# A nanobody against plasmid replication protein C

Take a look at one glutamate near the end of a helix. It belongs to our target, the plasmid replication protein C C-terminal domain-containing protein from Hyphomicrobiales, and our starting nanobody wraps a loop around it.

Target: MRAEPSAQDRERRDDDPATTLELLRLACRQLQAEYGISFSSWRDLEGQADTIRALIQIPRETWVAGVQVAGRMNAAAALAIVAEKLVRSAALKPGAAEIAKPARYFLSMLYRSPKGELHLAPTLRALAKSAMN

Starting nanobody: QVQLVESGGGLVQAGGSLRLSCAASGFNSSIASMGWYRQAPGKEREFVAAIFWRRGSTYYADSVKGRFTISRDNAKNTVYLQMNSLKPEDTAVYYCAVREFNVGGSRPFKTYWGQGTQVTVSS

Structure prediction before any mutation:
């Protein structure tokens, strides 16, 4: 009889910081390619938060609120996801598949964290599979 | 204020080439991309090609890949569309566009459009 990973073990692996960081690197291709924003650690990503925030013009107080709600790692990840989606949409026909209100979208994502409902891995895997070009 | 002026349109035989130019003025560092869109009579305006402003990555509609090339000349604030192997189906008014990140607005981007330049490809 073989031991199968428990549901808690799979959930912890999906929430694992190192796994999430690698998924972010795979997903945020256009942010890296066009703006040279790359990161090999959470410290690197968190240290670039102000640059990413300014790029997509999310107010500093919105960033602070996101950190208070979900912590710096989750806020940085959400910020990168929003930025990648926006950069991808910059080439598209106006109005098509755009995040209409980036700051609102950023916070709405993070408000799931206190409820235990913020699960970044599925979002990141979907984003990594999407083609740009 | 961003202003865009297209040129280079005209009449050309199928298989021929044209080069469109778009001279931009008034833009700033908040520009996300410049691109070309086209609209044939009775059809919706469609995406053709874009160049991301900061590092120059390019993106093309499937219908023009391998035939069209977008480029820019930073010194002249000008974007170009080189159109090769033209087909009658490429006949349209071609519009230059600039997409700027839009702080606090109801949309994430503000889009500035040129006046359009006619491209006609005869059989």
């Amino acid at each position: 009889m073989r031991a199968e990973p428990s549901a808690q073990d799979r959930e912890r692996r999906d929430d694992d910081p190192a796994t999430t960081l690698e998924l972010l690197r795979l997903a945020c291709r256009q942010l890296q390619a066009e703006y040279g924003i790359s990161f090999s650690s959470w410290r690197d990503l968190e240290g670039q938060a102000d640059t990413i925030r300014a790029l997509i013009q999310i107010p500093r107080e919105t960033w602070v609120a996101g950190v208070q709600v979900a912590g710096r790692m989750n806020a940085a990840a959400a910020l990168a996801i929003v930025a990648e989606k926006l950069v991808r949409s910059a080439a598209l026909k106006p109005g098509a598949a755009e995040i209409a209100k980036p700051a609102r979208y950023f916070l709405s994502m993070l408000y799931r964290s206190p409820k235990g409902e913020l699960h970044l891995a599925p979002t990141l895997r979907a984003l990594a599979k999407s083609a740009m070009n | 204020q961003v202003q865009l002026v297209e040129s280079g349109g005209g009449l050309v035989q199928a298989g021929g080439s044209l080069r469109l130019s778009c001279a931009a003025s008034g833009f700033n560092s908040s520009i996300a991309s410049m691109g070309w869109y086209r609209q044939a009579p009775g059809k919706e305006r469609e995406f053709v090609a874009a160049i991301f402003w900061r590092r120059g990555s390019t993106y093309y509609a499937d219908s023009v890949k391998g035939r069209f090339t977008i480029s820019r000349d930073n010194a002249k604030n000008t974007v170009y569309l080189q159109m090769n192997s033209l087909k009658p189906e490429d006949t349209a008014v071609y519009y230059c566009a600039v997409r700027e990140f839009n702080v606090g607005g109801s949309r994430p981007f503000k889009t500035y459009w040129g006046q359009g330049t006619q491209v006609t490809v005869s059989s």

Numbering is sequential along each chain, not an antibody scheme. The glutamate is E34, and the loop around it is CDR2. CDR3 meets the target around Q57, L86 and E98.

Every structure and outcome here is a computed best guess, and nothing has been measured. Substitutions are always in the binder, and the residues they touch are the target's. We compare each design with the template, the best so far.

## 1. R55N and T58L

In CDR2, R55 lies against E34 and hydrogen-bonds to it through the backbone, while the T58 backbone bonds to N133. With both replaced, predicted binding is much weaker, and no reliable pose emerges. Asparagine lacks arginine's reach and positive charge, which may matter beside a glutamate.

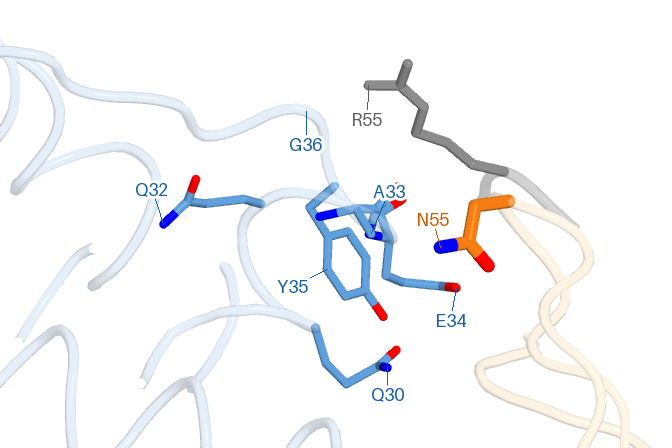
R55N near target E34 and Y35, with old side chains gray, new ones orange and target residues blue. These views use one predicted model apiece and draw its polar contacts as dashes; the text follows the consensus of the predictions, so the two can differ.

## 2. R55Y and R107S

Now R55, on E34, becomes tyrosine, and CDR3's R107, which grazes E98 and A100, becomes serine. The pair is expected to reduce affinity sharply, and the pose is uncertain. Both remove positive charge near a target glutamate, so either could contribute.

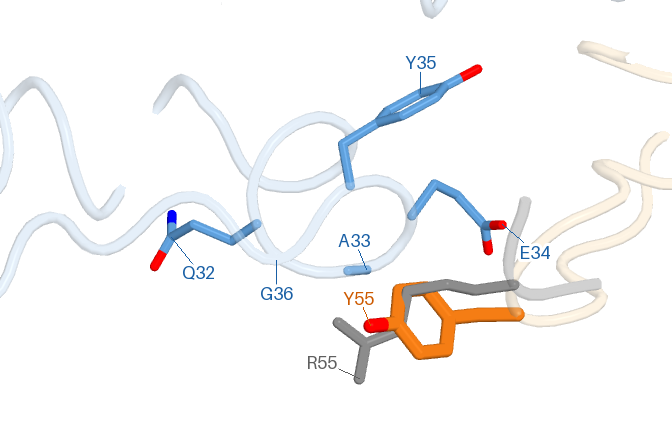
R55Y beside target A33, E34 and Y35.

## 3. R99W and P108S

In CDR3, R99 forms a salt bridge with E98 and bonds to the S89 backbone. P108 rests on L86, E98, I99 and A100. This design is predicted to bind far more weakly, with no dependable placement. Tryptophan cannot form the salt bridge, and serine may loosen the loop.

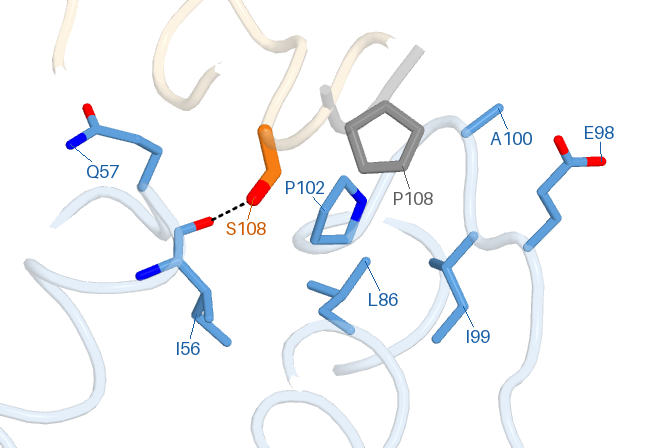
P108S among target L86, E98, I99 and A100.

## 4. F52V, R99P and V103I

F52 covers Q30, E34, A90 and A91, R99 holds S89 and E98, and V103 meets Q57. Predicted binding is much weaker, and the arrangement is unresolved. Proline removes a charge and constrains the backbone, but we cannot separate it from the other substitutions.

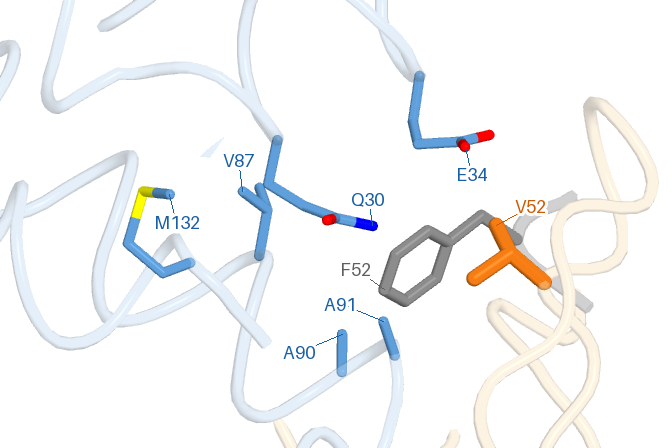
F52V near target Q30, E34, A90 and A91.

## 5. R99V and P108Y

We return to R99, the partner of E98, and P108, which sits on L86 and its neighbors. A large drop in affinity is expected, without a trustworthy pose. Valine offers E98 no charge, and tyrosine may be too bulky for the proline's place.

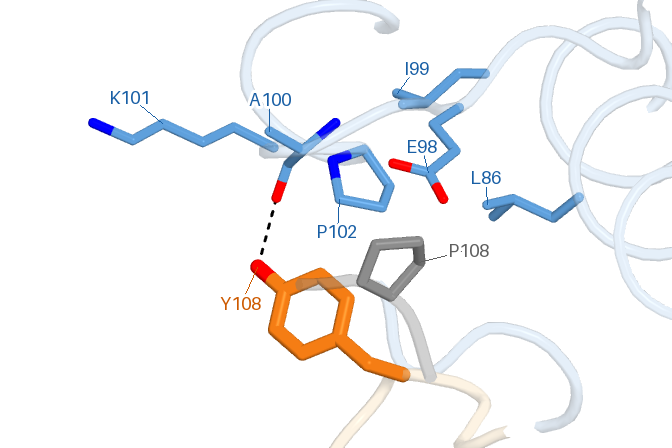
P108Y near target L86, E98, A100 and P102.

## 6. W53L, Y59L and R99K

W53 bonds to E34 through its backbone, Y59 lies on A91, M132 and N133, and R99 links S89 and E98. The design is predicted to bind much more weakly and has no clear pose. Lysine keeps the charge, but may not reach both partners as arginine's branched tip does. Losing two aromatic rings could also matter.

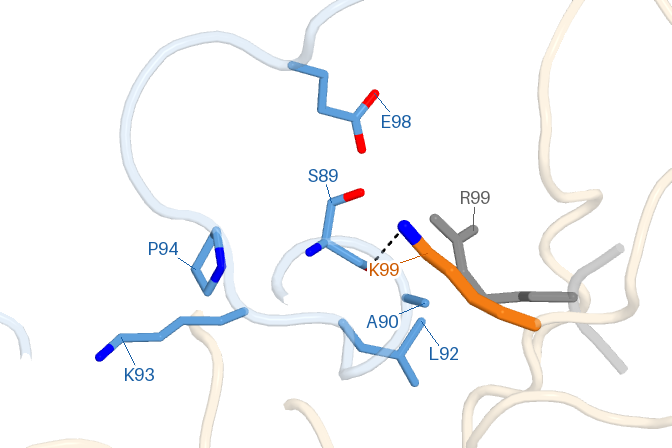
R99K beside target S89 and E98.

## 7. S33E, R99K and F109Y

S33 in CDR1 bonds to the A90 backbone, R99 pairs with E98, and F109 covers L86, S89, A90 and E98. Predicted binding is again far weaker, with the placement in doubt. Lysine is shared with the previous design, though crowding a glutamate against A90 is another plausible cost.

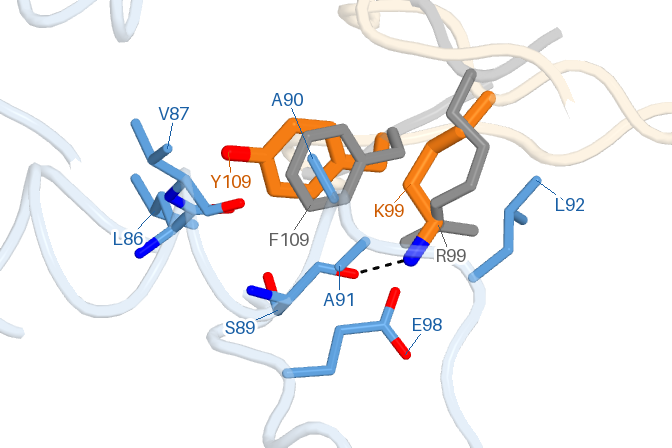
R99K and F109Y near target L86, S89, A90 and E98.

## 8. F52L, Y59I and S106D

F52 spans Q30, E34, A90 and A91, Y59 rests on A91, M132 and N133, and S106 brushes A100. Together these substitutions are expected to enhance affinity, and all three enter the template.

L52 keeps E34, I59 keeps M132, and D106 still only brushes A100. CDR1 moves into play: binder S30 bonds to target Y35, I31 meets L55, and S33 settles on A90, although F101 leaves L55. Smaller CDR2 side chains may let the nanobody seat differently.

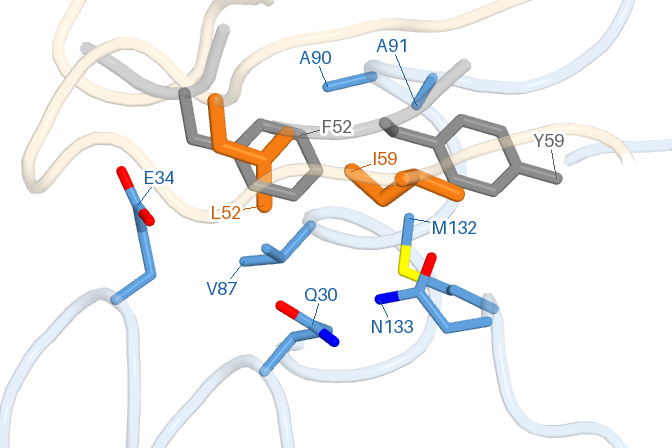
F52L and Y59I near target E34, A91 and M132.

## 9. R99H and G105L

In the new template, R99 engages A90 as well as S89 and E98, while G105 skims K101. This pair is predicted to bind far more weakly, and no convincing pose appears. Histidine is shorter and mostly neutral, and leucine may hinder a turn that glycine permits.

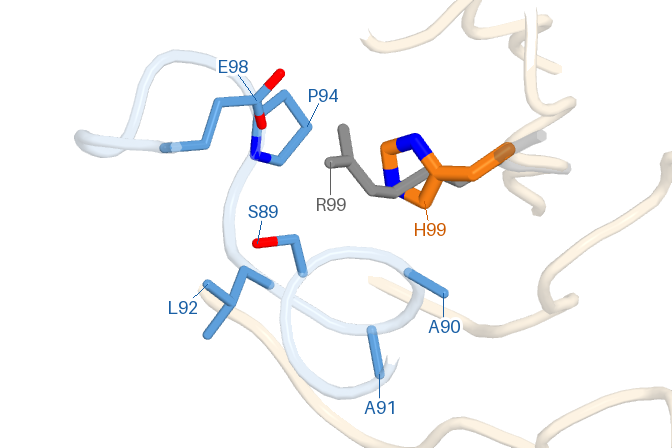
R99H, overlaid on the template's pose, near target S89, A90 and E98.

## 10. S30G, S57P and R99Q

The binder's S30 backbone bonds to Y35, S57 bonds to E34 through backbone and side chain, and R99 pairs with E98. Predicted binding is much weaker, and the pose is unsettled. Proline has no backbone NH to donate and glutamine has no charge, so two anchors may be lost together.

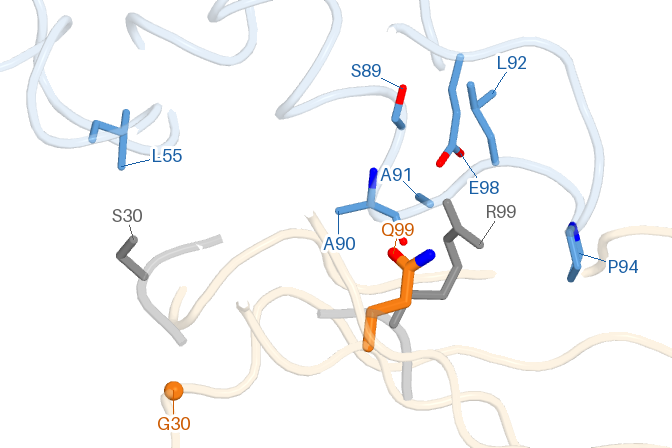
R99Q and S30G, overlaid on the template's pose, with target L55, S89 and E98.

## 11. L52F, S57E and R107H

L52 leans on E34, S57 hydrogen-bonds to it, and R107 lightly touches G95 and E98. These substitutions are expected to reduce affinity greatly.

This time we have a pose to read. F52 regains broad contact, but E57 loses the E34 bonds and rests on target A33, and CDR1's recent gains disappear. Repulsion between the glutamates is a likely contributor.

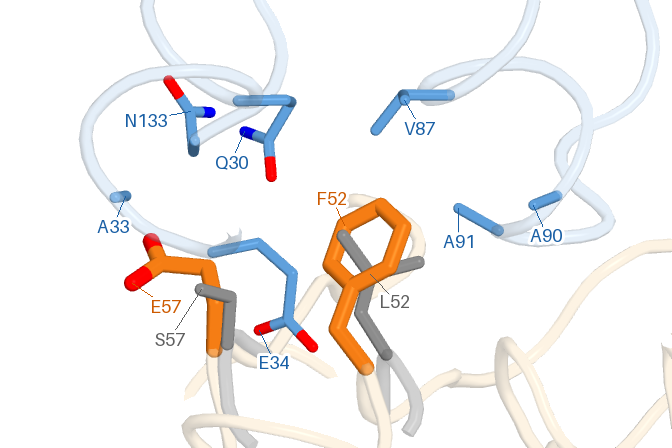
L52F and S57E around target A33, E34 and A90.

## 12. R99G and R107H

R99 holds S89, A90 and E98, whereas R107 is peripheral. The design is predicted to bind much more weakly, with no credible placement. The previous design kept a pose with H107, so losing the R99 side chain is the likelier reason this one does not.

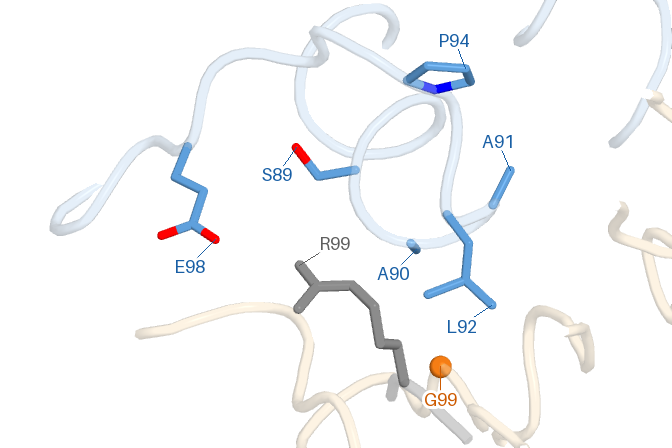
R99G near target S89, A90 and E98.

## 13. S30G, S57A and P108V

Binder S30 bonds to Y35, S57 bonds to E34, and P108 sits on L86, E98, I99 and A100. Predicted binding is far weaker.

G30 has no stable partner, and A57 only grazes Q30 and E34. V108 touches L86 and P102 and gains a backbone bond to Q57. That apparently cannot offset the losses, which include serine's hydroxyl at E34.

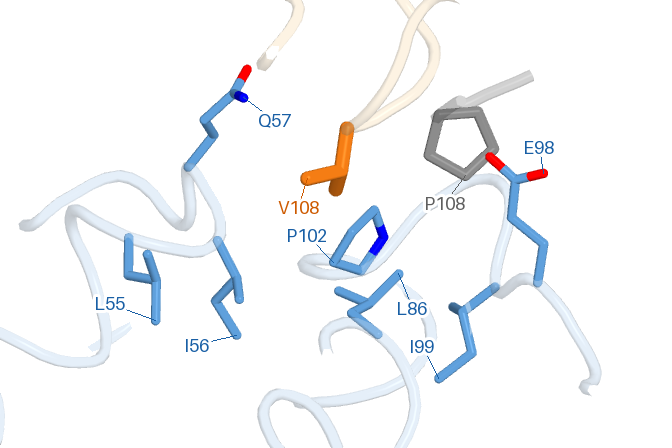
P108V near target Q57, L86 and P102.

## 14. I59R and F109W

I59 touches M132, and F109 lies on L86, S89 and A90. Predicted binding is essentially unchanged, so the template stays.

R59 adds packing and a hydrogen bond at A91, and W109 extends to E98. Meanwhile binder P108 loses L86 and E98, so gains and losses may cancel.

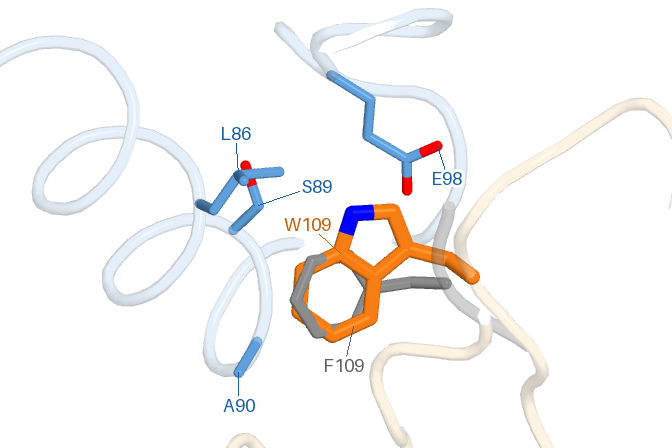
F109W against target L86, S89, A90 and E98.

## 15. S30N and I59Y

Binder S30 bonds to Y35 through its backbone, and I59 rests on M132. This design is predicted to bind more tightly and becomes the template.

N30 merely brushes Q57, while the restored Y59 lies on A91 and hydrogen-bonds to target Q30. In CDR3, F101 regains L55, and G104 and G105 pair with the Q57 backbone. These bonds may outweigh the lost CDR1 contacts, though neither substitution can be credited alone.

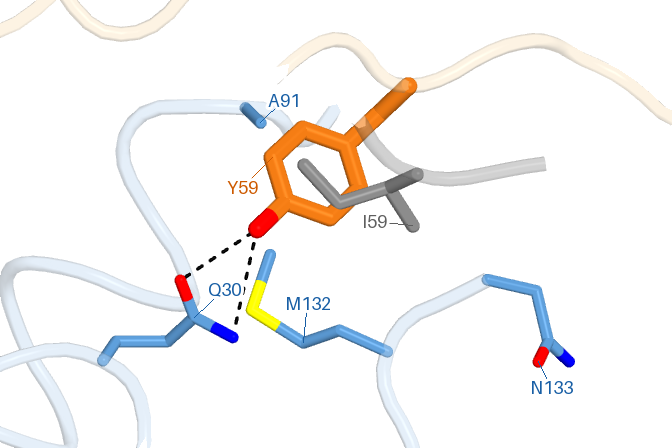
I59Y near target Q30, A91 and M132.

## 16. S57D, G105A and F109L

S57 bonds to E34, G105 pairs with the backbones of Q57 and A103, and F109 covers L86, S89, A90 and E98. The combination is expected to reduce affinity substantially.

D57 loses the E34 bonds, both A105 and G104 let go of Q57, and L109 retains only S89 and A90. Charge repulsion, a disturbed turn and thinner packing could each contribute.

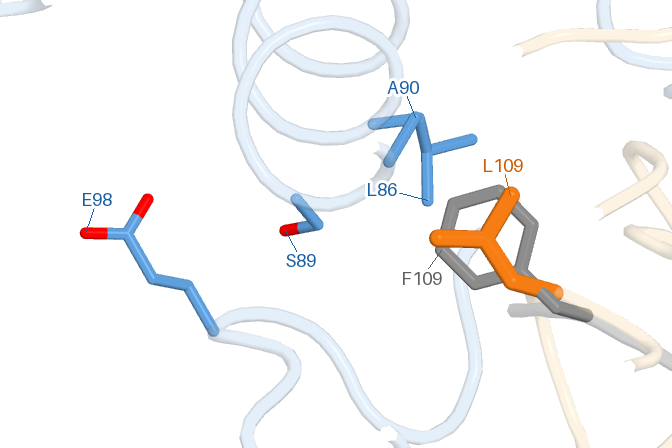
F109L near target L86, S89, A90 and E98.

## What this target wants

The best overall is design 15, which carries S30N, F52L and S106D relative to the start. Its modelled interface is confident, and its predicted binding is much stronger than the starting nanobody's.

Final nanobody: QVQLVESGGGLVQAGGSLRLSCAASGFNSNIASMGWYRQAPGKEREFVAAILWRRGSTYYADSVKGRFTISRDNAKNTVYLQMNSLKPEDTAVYYCAVREFNVGGDRPFKTYWGQGTQVTVSS

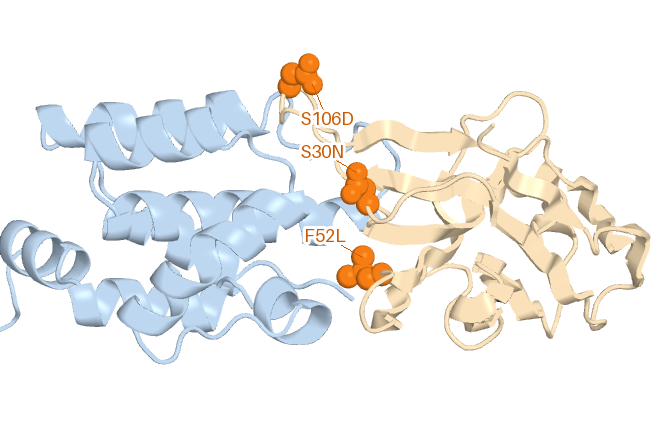
The final complex, with the target pale blue, the binder pale orange and side chains that differ from the start as orange spheres.

Since substitutions always came in groups, our preferences for single positions are inferences. The predictions favor a CDR2 whose backbone, from W53 to S57, cradles target E34, with arginine at 55 and a small hydroxyl at 57. They also favor arginine at binder position 99, linking the target's S89 backbone and E98. Every design that replaces it loses a reliable pose, even with lysine.

Around these anchors, the favored binder has serine at 33 against target A90, leucine at 52 over A90 and A91, and tyrosine at 59 reaching Q30. In CDR3, it keeps glycines at 104 and 105 beside target Q57, proline at 108, and a large aromatic at 109 over L86 and A90. The predictions argue against acidic side chains at binder position 57, removing the arginines that face the target's glutamates, and adding bulk to the glycine turn.